Biochemist: The target is a bacterial PHP domain-containing protein: MNVIQTFRRGGILKLDLHTHCMEATGMVAYPSIDLVRKIVKRVNDRGLDGIAITEHDDKEYGFRVKKIVDKSLDSQILIIPGREITVKEMGWAEMVELFLPNGSTFRFLPHPSYPYPGDDGFEYDMNLLQGIEIGNALHDRQINKKRVKEISKKYNLILLKNSDAHTLDEIGSFHNEISLEELYLFTKYSLG

The starting design is a 64-residue minibinder: GLSEKEKEELIAKYVSKFIKDGFSVLEAHDELVEEMKENGVSEEETIKQSRLLLKILFKWRRAQ

Backbone model:
Amino acid sequence: MNVIQTFRRGGILKLDLHTHCMEATGMVAYPSIDLVRKIVKRVNDRGLDGIAITEHDDKEYGFRVKKIVDKSLDSQILIIPGREITVKEMGWAEMVELFLPNGSTFRFLPHPSYPYPGDDGFEYDMNLLQGIEIGNALHDRQINKKRVKEISKKYNLILLKNSDAHTLDEIGSFHNEISLEELYLFTKYSLG
Amino acid sequence: GLSEKEKEELIAKYVSKFIKDGFSVLEAHDELVEEMKENGVSEEETIKQSRLLLKILFKWRRAQ
Repeated sequence: MNVIQTFRRGGILKLDLHTHCMEATGMVAYPSIDLVRKIVKRVNDRGLDGIAITEHDDKEYGFRVKKIVDKSLDSQILIIPGREITVKEMGWAEMVELFLPNGSTFRFLPHPSYPYPGDDGFEYDMNLLQGIEIGNALHDRQINKKRVKEISKKYNLILLKNSDAHTLDEIGSFHNEISLEELYLFTKYSLG
Repeated sequence: GLSEKEKEELIAKYVSKFIKDGFSVLEAHDELVEEMKENGVSEEETIKQSRLLLKILFKWRRAQ
């Protein structure tokens, strides 16, 4: 059963939602089909159903990879385009945006650090934030897991674990078991 | 608004509707949101409670 059939059935997917595939493949902004095949192979080798591509300040690379996967590689994995940006309202911390297939945007705090939600200096509208990383394979030792669990409970954020991959080998080192339905529903009320 | 106990009772009500009465996750979510709005619960608190419901429902579904 391919990834398209899994999506249509609404099933649980194995997803790494935080990767820097452009950096992992030598900063080639317009990847060839052969380069994208290397990304797809790594995703398949890890047993994942898909990944999000979340380059620093660049939302377009993920769409380019998705286009190639969908047009030339039979949509064999799910590609979620996204980006990782610095946000003034979070004390200049980073935030990841995922541009979901239904047009909604799912937002989470990667590798969280001070200021945390609820602290002075964190003024971001919590209605627009859906998740928080409790695991980040690159920065895992720097995450205050107890504090993140408390924040997730207080604000009802989804706990996520992702690779933050900067090489192909790092893709899928952590992943989530989650459905597109769950991602969509956490964004639904925030959109009005 | 609603007391903390009343909010807990509403969560339990919609969990029960999902488990026992054939509600979909979407139906349970939308009806909780509407009932909280009807009771004057703030938007911020309604979002918080709707997400709590979603966490419980998806956890239940994964366990089946």

Where do they meet?

Structural biologist: Binder helices 2 and 3 face the target helix bearing Leu185, Phe186 and Lys188, along with nearby loop residues such as Leu129, Asn156 and Tyr189. All structures and binding changes here are computed predictions, not measurements.

Biochemist: What does changing binder threonine 46 to isoleucine do?

Structural biologist: Thr46, in helix 3, rests against target Tyr189. Predicted binding is about the same, so threonine stays. Isoleucine keeps that contact, while binder Arg51 loses a hydrogen bond to target Met126.

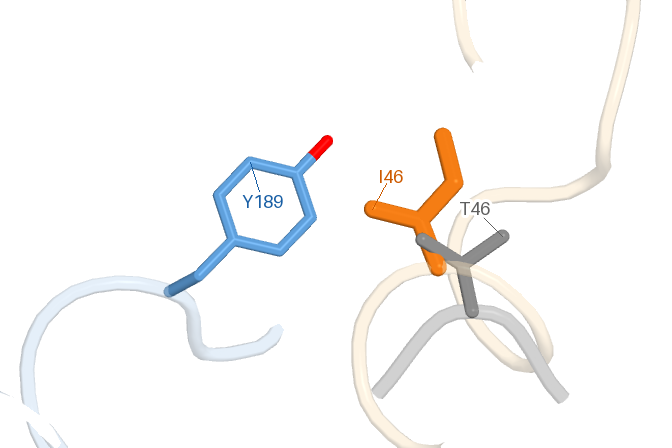
Threonine 46 to isoleucine beside target Tyr189, with the old side chain gray, the new orange and the target's residues blue. The close-ups each come from a single predicted structure, whose polar contacts are dashed; some don't hold up in repeat predictions, and the text doesn't count them.

Biochemist: And arginine 51 to asparagine?

Structural biologist: From helix 3, Arg51 hydrogen-bonds to the target backbone at Met126, Asn127 and Leu129 and touches Phe186. Predicted affinity falls sharply, so arginine stays. The mutant has no reliable placement, perhaps because asparagine cannot reach that backbone.

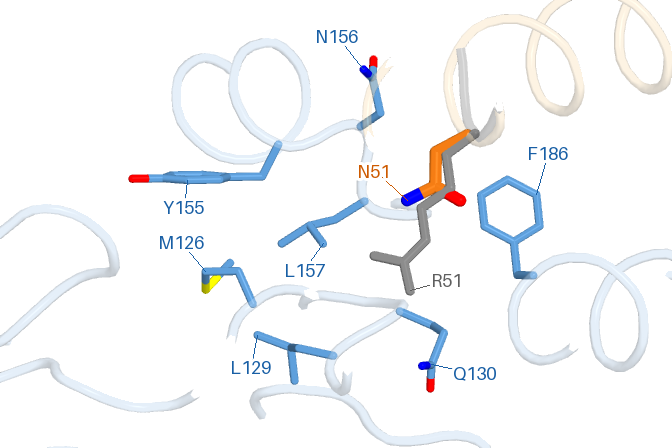
Arginine 51 to asparagine, overlaid on the earlier pose near target Met126, Leu129 and Phe186.

Biochemist: What about valine 33 to phenylalanine, arginine 51 to tryptophan and arginine 62 to tryptophan together?

Structural biologist: Besides Arg51's bonds, this involves Val33, which touches target Tyr189, and Arg62, which meets target Ile12 and pairs with Glu182. The mutant underperforms badly in silico and is dropped. Its position is uncertain; losing Arg51 could suffice, but the mutations aren't separated.

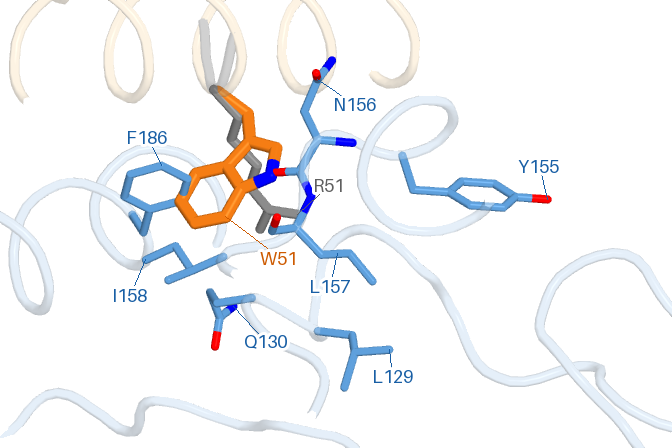
Arginine 51 to tryptophan, overlaid on the earlier pose near target Leu129 and Phe186.

Biochemist: Valine 25 to alanine?

Structural biologist: Val25, in helix 2, leans on target Leu185. Predicted binding is stronger, making this the best design so far. Alanine only grazes target Glu181 and Leu185, while binder His29 now meets target Lys188. The smaller side chain may let the helix settle better.

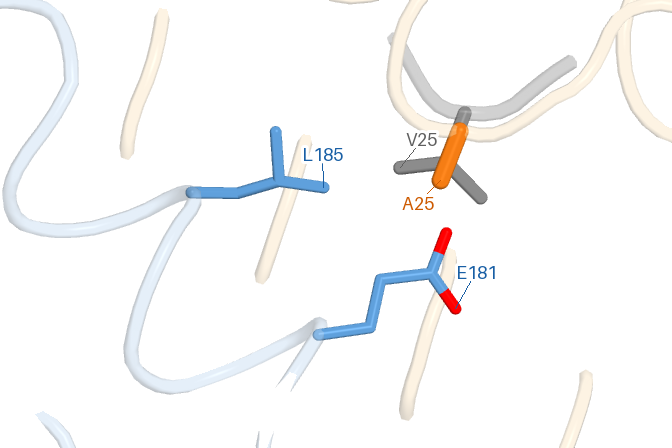
Valine 25 to alanine beside target Glu181 and Leu185.

Biochemist: How does isoleucine 47 to valine fare?

Structural biologist: Ile47, in helix 3, now contacts target Tyr189, Ser190 and Leu191. The predicted effect is neutral, and isoleucine remains. Valine touches target Asn127 and Tyr189, possibly an even trade.

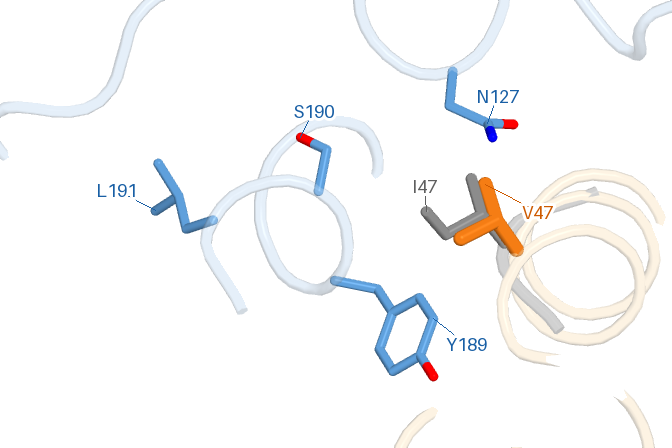
Isoleucine 47 to valine among target Asn127, Tyr189, Ser190 and Leu191.

Biochemist: And lysine 55 to leucine?

Structural biologist: Lys55, in helix 3, hydrogen-bonds to target Ser152 and Leu157 and lies against Asn156 and Phe186. Predicted affinity rises, and the mutation is kept. Leucine nestles among target Asn156, Ile158 and Phe186, and binder Arg62 gains a hydrogen bond to target Glu177's backbone. This partly greasy patch probably prefers a hydrocarbon to a charge that must shed water.

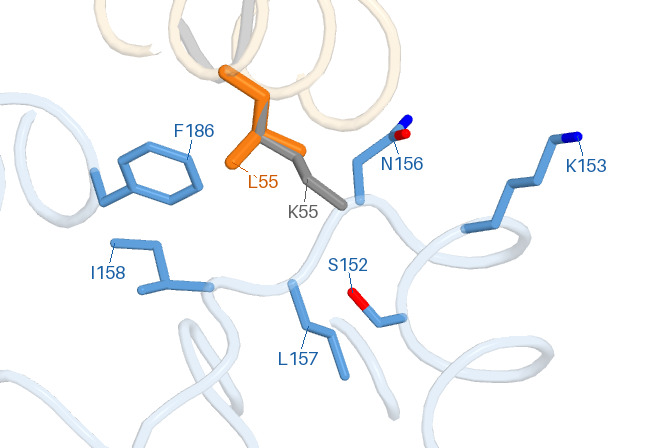
Lysine 55 to leucine near target Ser152, Asn156, Ile158 and Phe186.

Biochemist: What of leucine 26 to phenylalanine, arginine 51 to glutamate and leucine 52 to phenylalanine combined?

Structural biologist: Leu26 touches target Leu185 and Lys188, Arg51 engages target Leu129 and Phe186, and Leu52 meets target Asn156. Predicted binding is far weaker, so none is retained. No dependable arrangement emerges. Glutamate cannot donate arginine's hydrogen bond, though either phenylalanine might also hurt.

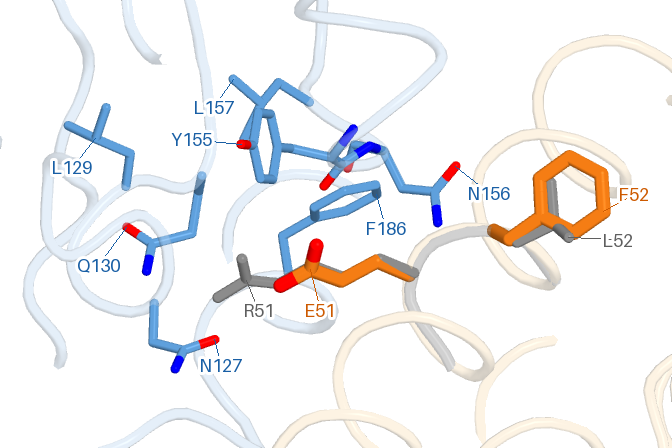
Arginine 51 to glutamate and leucine 52 to phenylalanine, overlaid on the earlier pose near target Leu129, Asn156 and Phe186.

Biochemist: Arginine 51 to phenylalanine, alone?

Structural biologist: Arg51 bonds to target Leu129's backbone and lies against Phe186. The predicted effect is strongly negative, and the mutant is discarded. Its contacts are uncertain, but a ring presumably cannot replace a long hydrogen-bond donor.

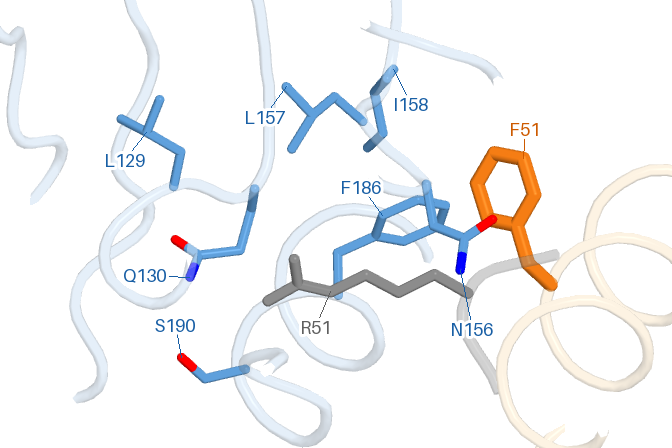
Arginine 51 to phenylalanine near target Leu129 and Phe186.

Biochemist: And arginine 51 to asparagine on this background?

Structural biologist: Arginine starts with those same contacts. The mutant underperforms in silico, so Arg51 stays. Asparagine still touches target Phe186 but misses Leu129, suggesting that reach matters.

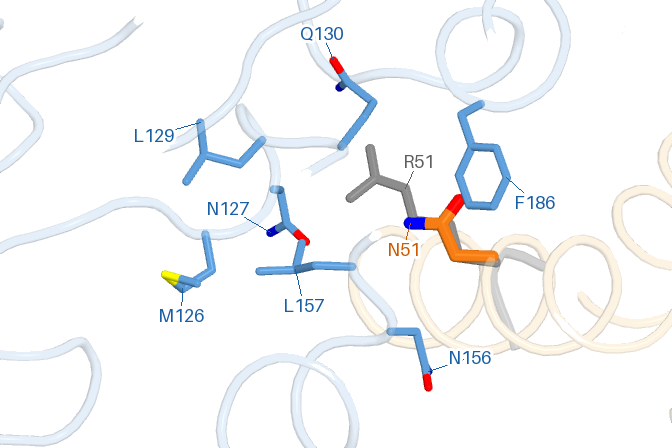
Arginine 51 to asparagine beside target Leu129 and Phe186.

Biochemist: What happens with phenylalanine 58 to valine?

Structural biologist: Phe58, in helix 3, covers target Glu182, Leu185 and Phe186. Predicted affinity falls, so phenylalanine remains. Valine reaches only Glu182, probably leaving the hydrophobic pair less covered. Binder Arg51 also loses target Phe186, and binder Arg61 shifts its salt bridge from target Glu181 to Glu182.

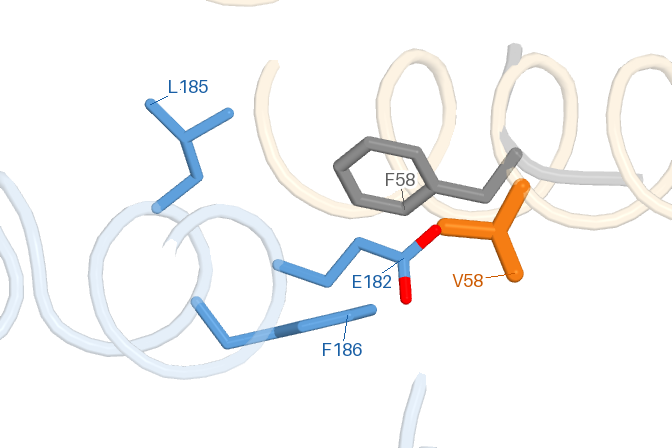
Phenylalanine 58 to valine beside target Glu182, Leu185 and Phe186.

Biochemist: Glutamate 43 to proline?

Structural biologist: Glu43 sits against target Tyr189. Predicted binding hardly changes, and glutamate stays. Proline just brushes the ring, while binder Arg51 bonds to target Met126's backbone. Proline is likely tolerated because helix 3 begins about here.

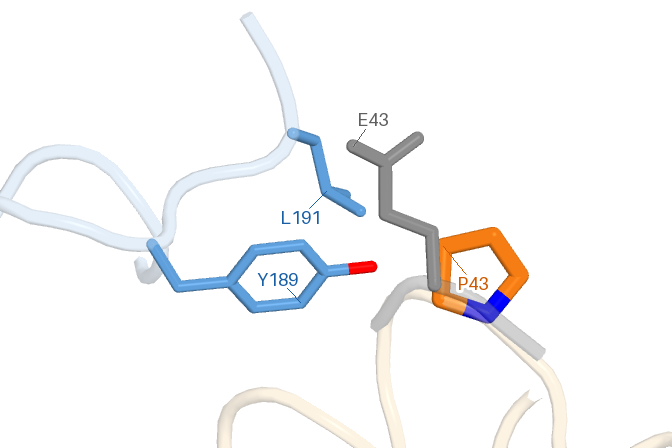
Glutamate 43 to proline near target Tyr189 and Leu191.

Biochemist: How about leucine 26 to glutamate?

Structural biologist: Leu26, in helix 2, contacts target Leu185 and Lys188. This mutant outperforms the best design so far in silico and replaces it. Glutamate still touches Leu185 and forms a salt bridge with Lys188, which plausibly outweighs binder Arg62 losing its bond to target Glu177.

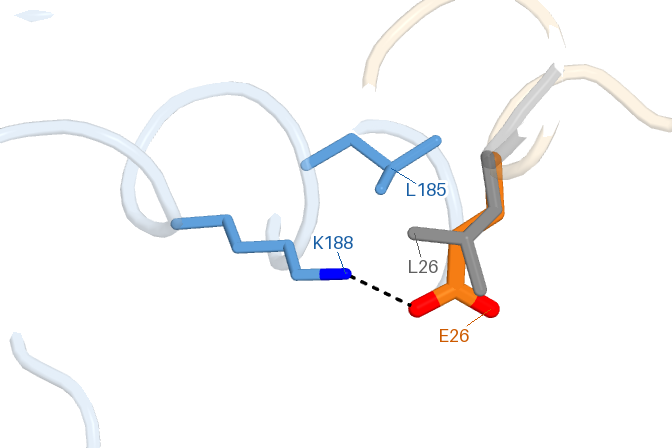
Leucine 26 to glutamate beside target Leu185 and Lys188.

Biochemist: And lysine 48 to glutamate?

Structural biologist: Lys48, in helix 3, hydrogen-bonds through its backbone to target Asn156. Predicted affinity holds level, so lysine stays. The bond survives, as expected for a backbone contact. Elsewhere, binder Glu26 pairs with target Arg9 and binder Glu43 leaves target Tyr189.

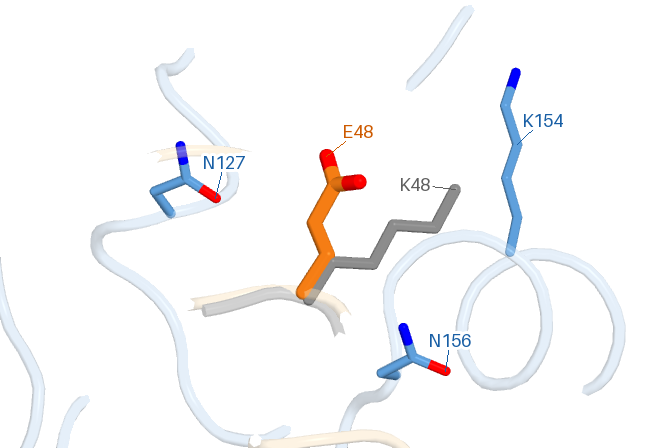
Lysine 48 to glutamate near target Asn127, Lys154 and Asn156.

Biochemist: Isoleucine 47 to leucine?

Structural biologist: Here Ile47 touches target Tyr189 and Ser190. The predicted effect is positive, and leucine is carried forward. It spans target Asn127, Tyr189 and Leu191; binder Arg51 gains target Gln130, while binder Glu43 loses Tyr189. Branching farther from the backbone than isoleucine or valine may fit this spot better.

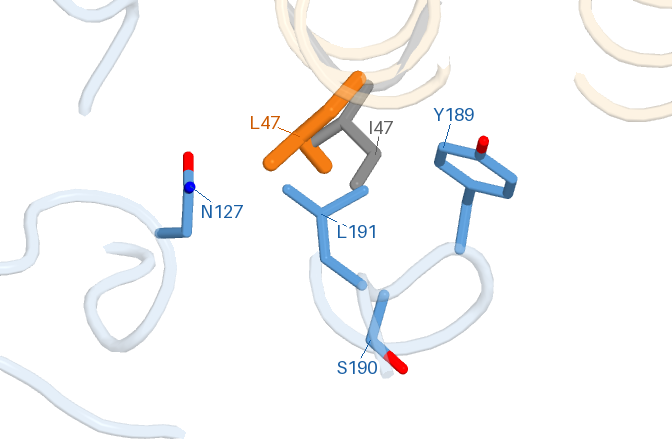
Isoleucine 47 to leucine among target Asn127, Tyr189 and Leu191.

Biochemist: What does threonine 46 to isoleucine do now?

Structural biologist: Thr46 still rests on target Tyr189. Predicted binding is essentially unchanged, so the mutation isn't adopted. Isoleucine meets the same ring, and binder Arg62 regains its bond to target Glu177 without evident benefit.

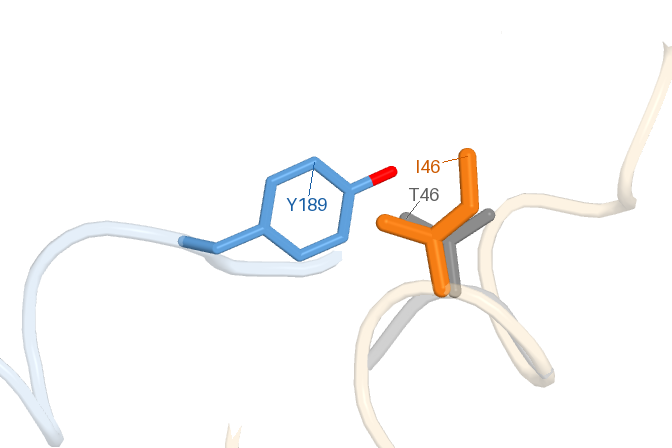
Threonine 46 to isoleucine beside target Tyr189.

Biochemist: And arginine 51 to asparagine, with binder Leu47 present?

Structural biologist: Arg51 bonds to target Leu129 and touches Gln130 and Phe186. Predicted binding is much weaker, and arginine is retained. Asparagine keeps only Phe186, and binder Glu44 loses target Leu191. Again, the side chain seems too short.

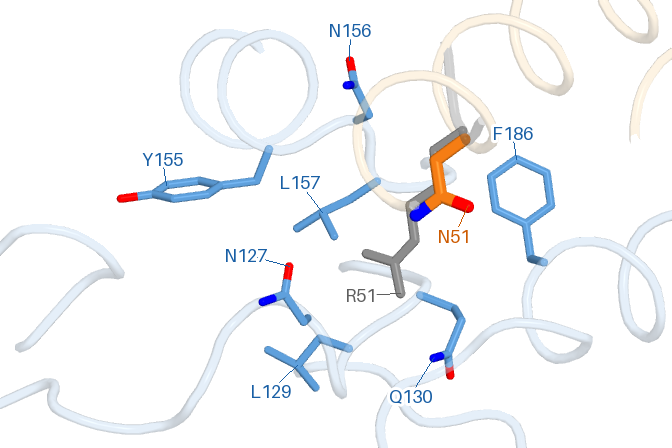
Arginine 51 to asparagine near target Leu129, Gln130 and Phe186.

Biochemist: What about valine 33 to isoleucine, threonine 46 to isoleucine and lysine 59 to serine together?

Structural biologist: Val33 and Thr46 meet target Tyr189 from different helices; Lys59 has no persistent target contact. Predicted affinity rises, and all three are kept. Both isoleucines touch Tyr189, and serine finds no lasting partner. Fuller packing around the ring is plausible, but the unchanged contacts don't explain the gain. Ile46 alone is neutral on earlier backgrounds, and no single mutation can be credited.

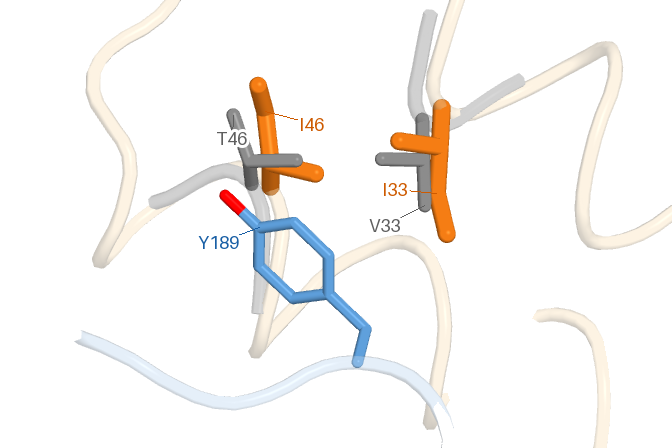
Valine 33 to isoleucine and threonine 46 to isoleucine around target Tyr189.

Biochemist: Which design is best overall?

Structural biologist: That one, with far stronger predicted binding than the start. It carries Ala25, Glu26, Ile33, Ile46, Leu47, Leu55 and Ser59: GLSEKEKEELIAKYVSKFIKDGFSAEEAHDELIEEMKENGVSEEEILKQSRLLLLILFSWRRAQ

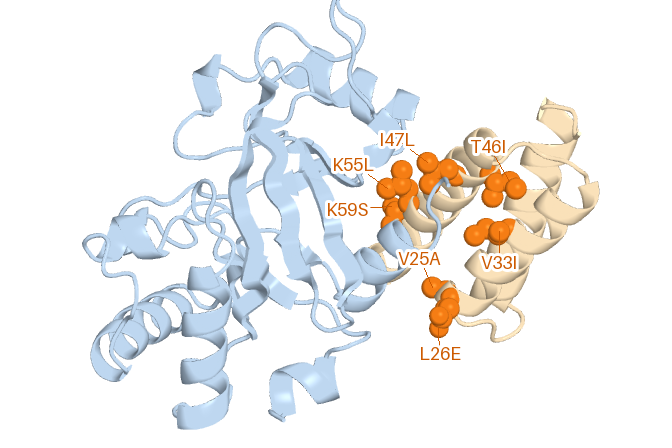
The final complex, target pale blue and binder pale orange, with side chains that differ from the start as orange spheres.

Biochemist: So what does this target want from a binder?

Structural biologist: The predictions favor arginine at binder position 51, reaching the target backbone at Leu129. They favor hydrophobic Leu54, Leu55 and Phe58 over the target's Ile158, Leu185 and Phe186 patch, and aliphatic side chains at 33, 46 and 47 around target Tyr189, with leucine preferred at 47. Opposite charges border these contacts: binder Glu26 and Asp30 pair with target Lys188, and binder Arg61 and Arg62 with target Glu181 and Glu182. In the binder, alanine suits position 25 better than valine, while 43 and 48 appear tolerant. Avoid replacing Arg51, shrinking Phe58 to valine, or leaving lysine at 55.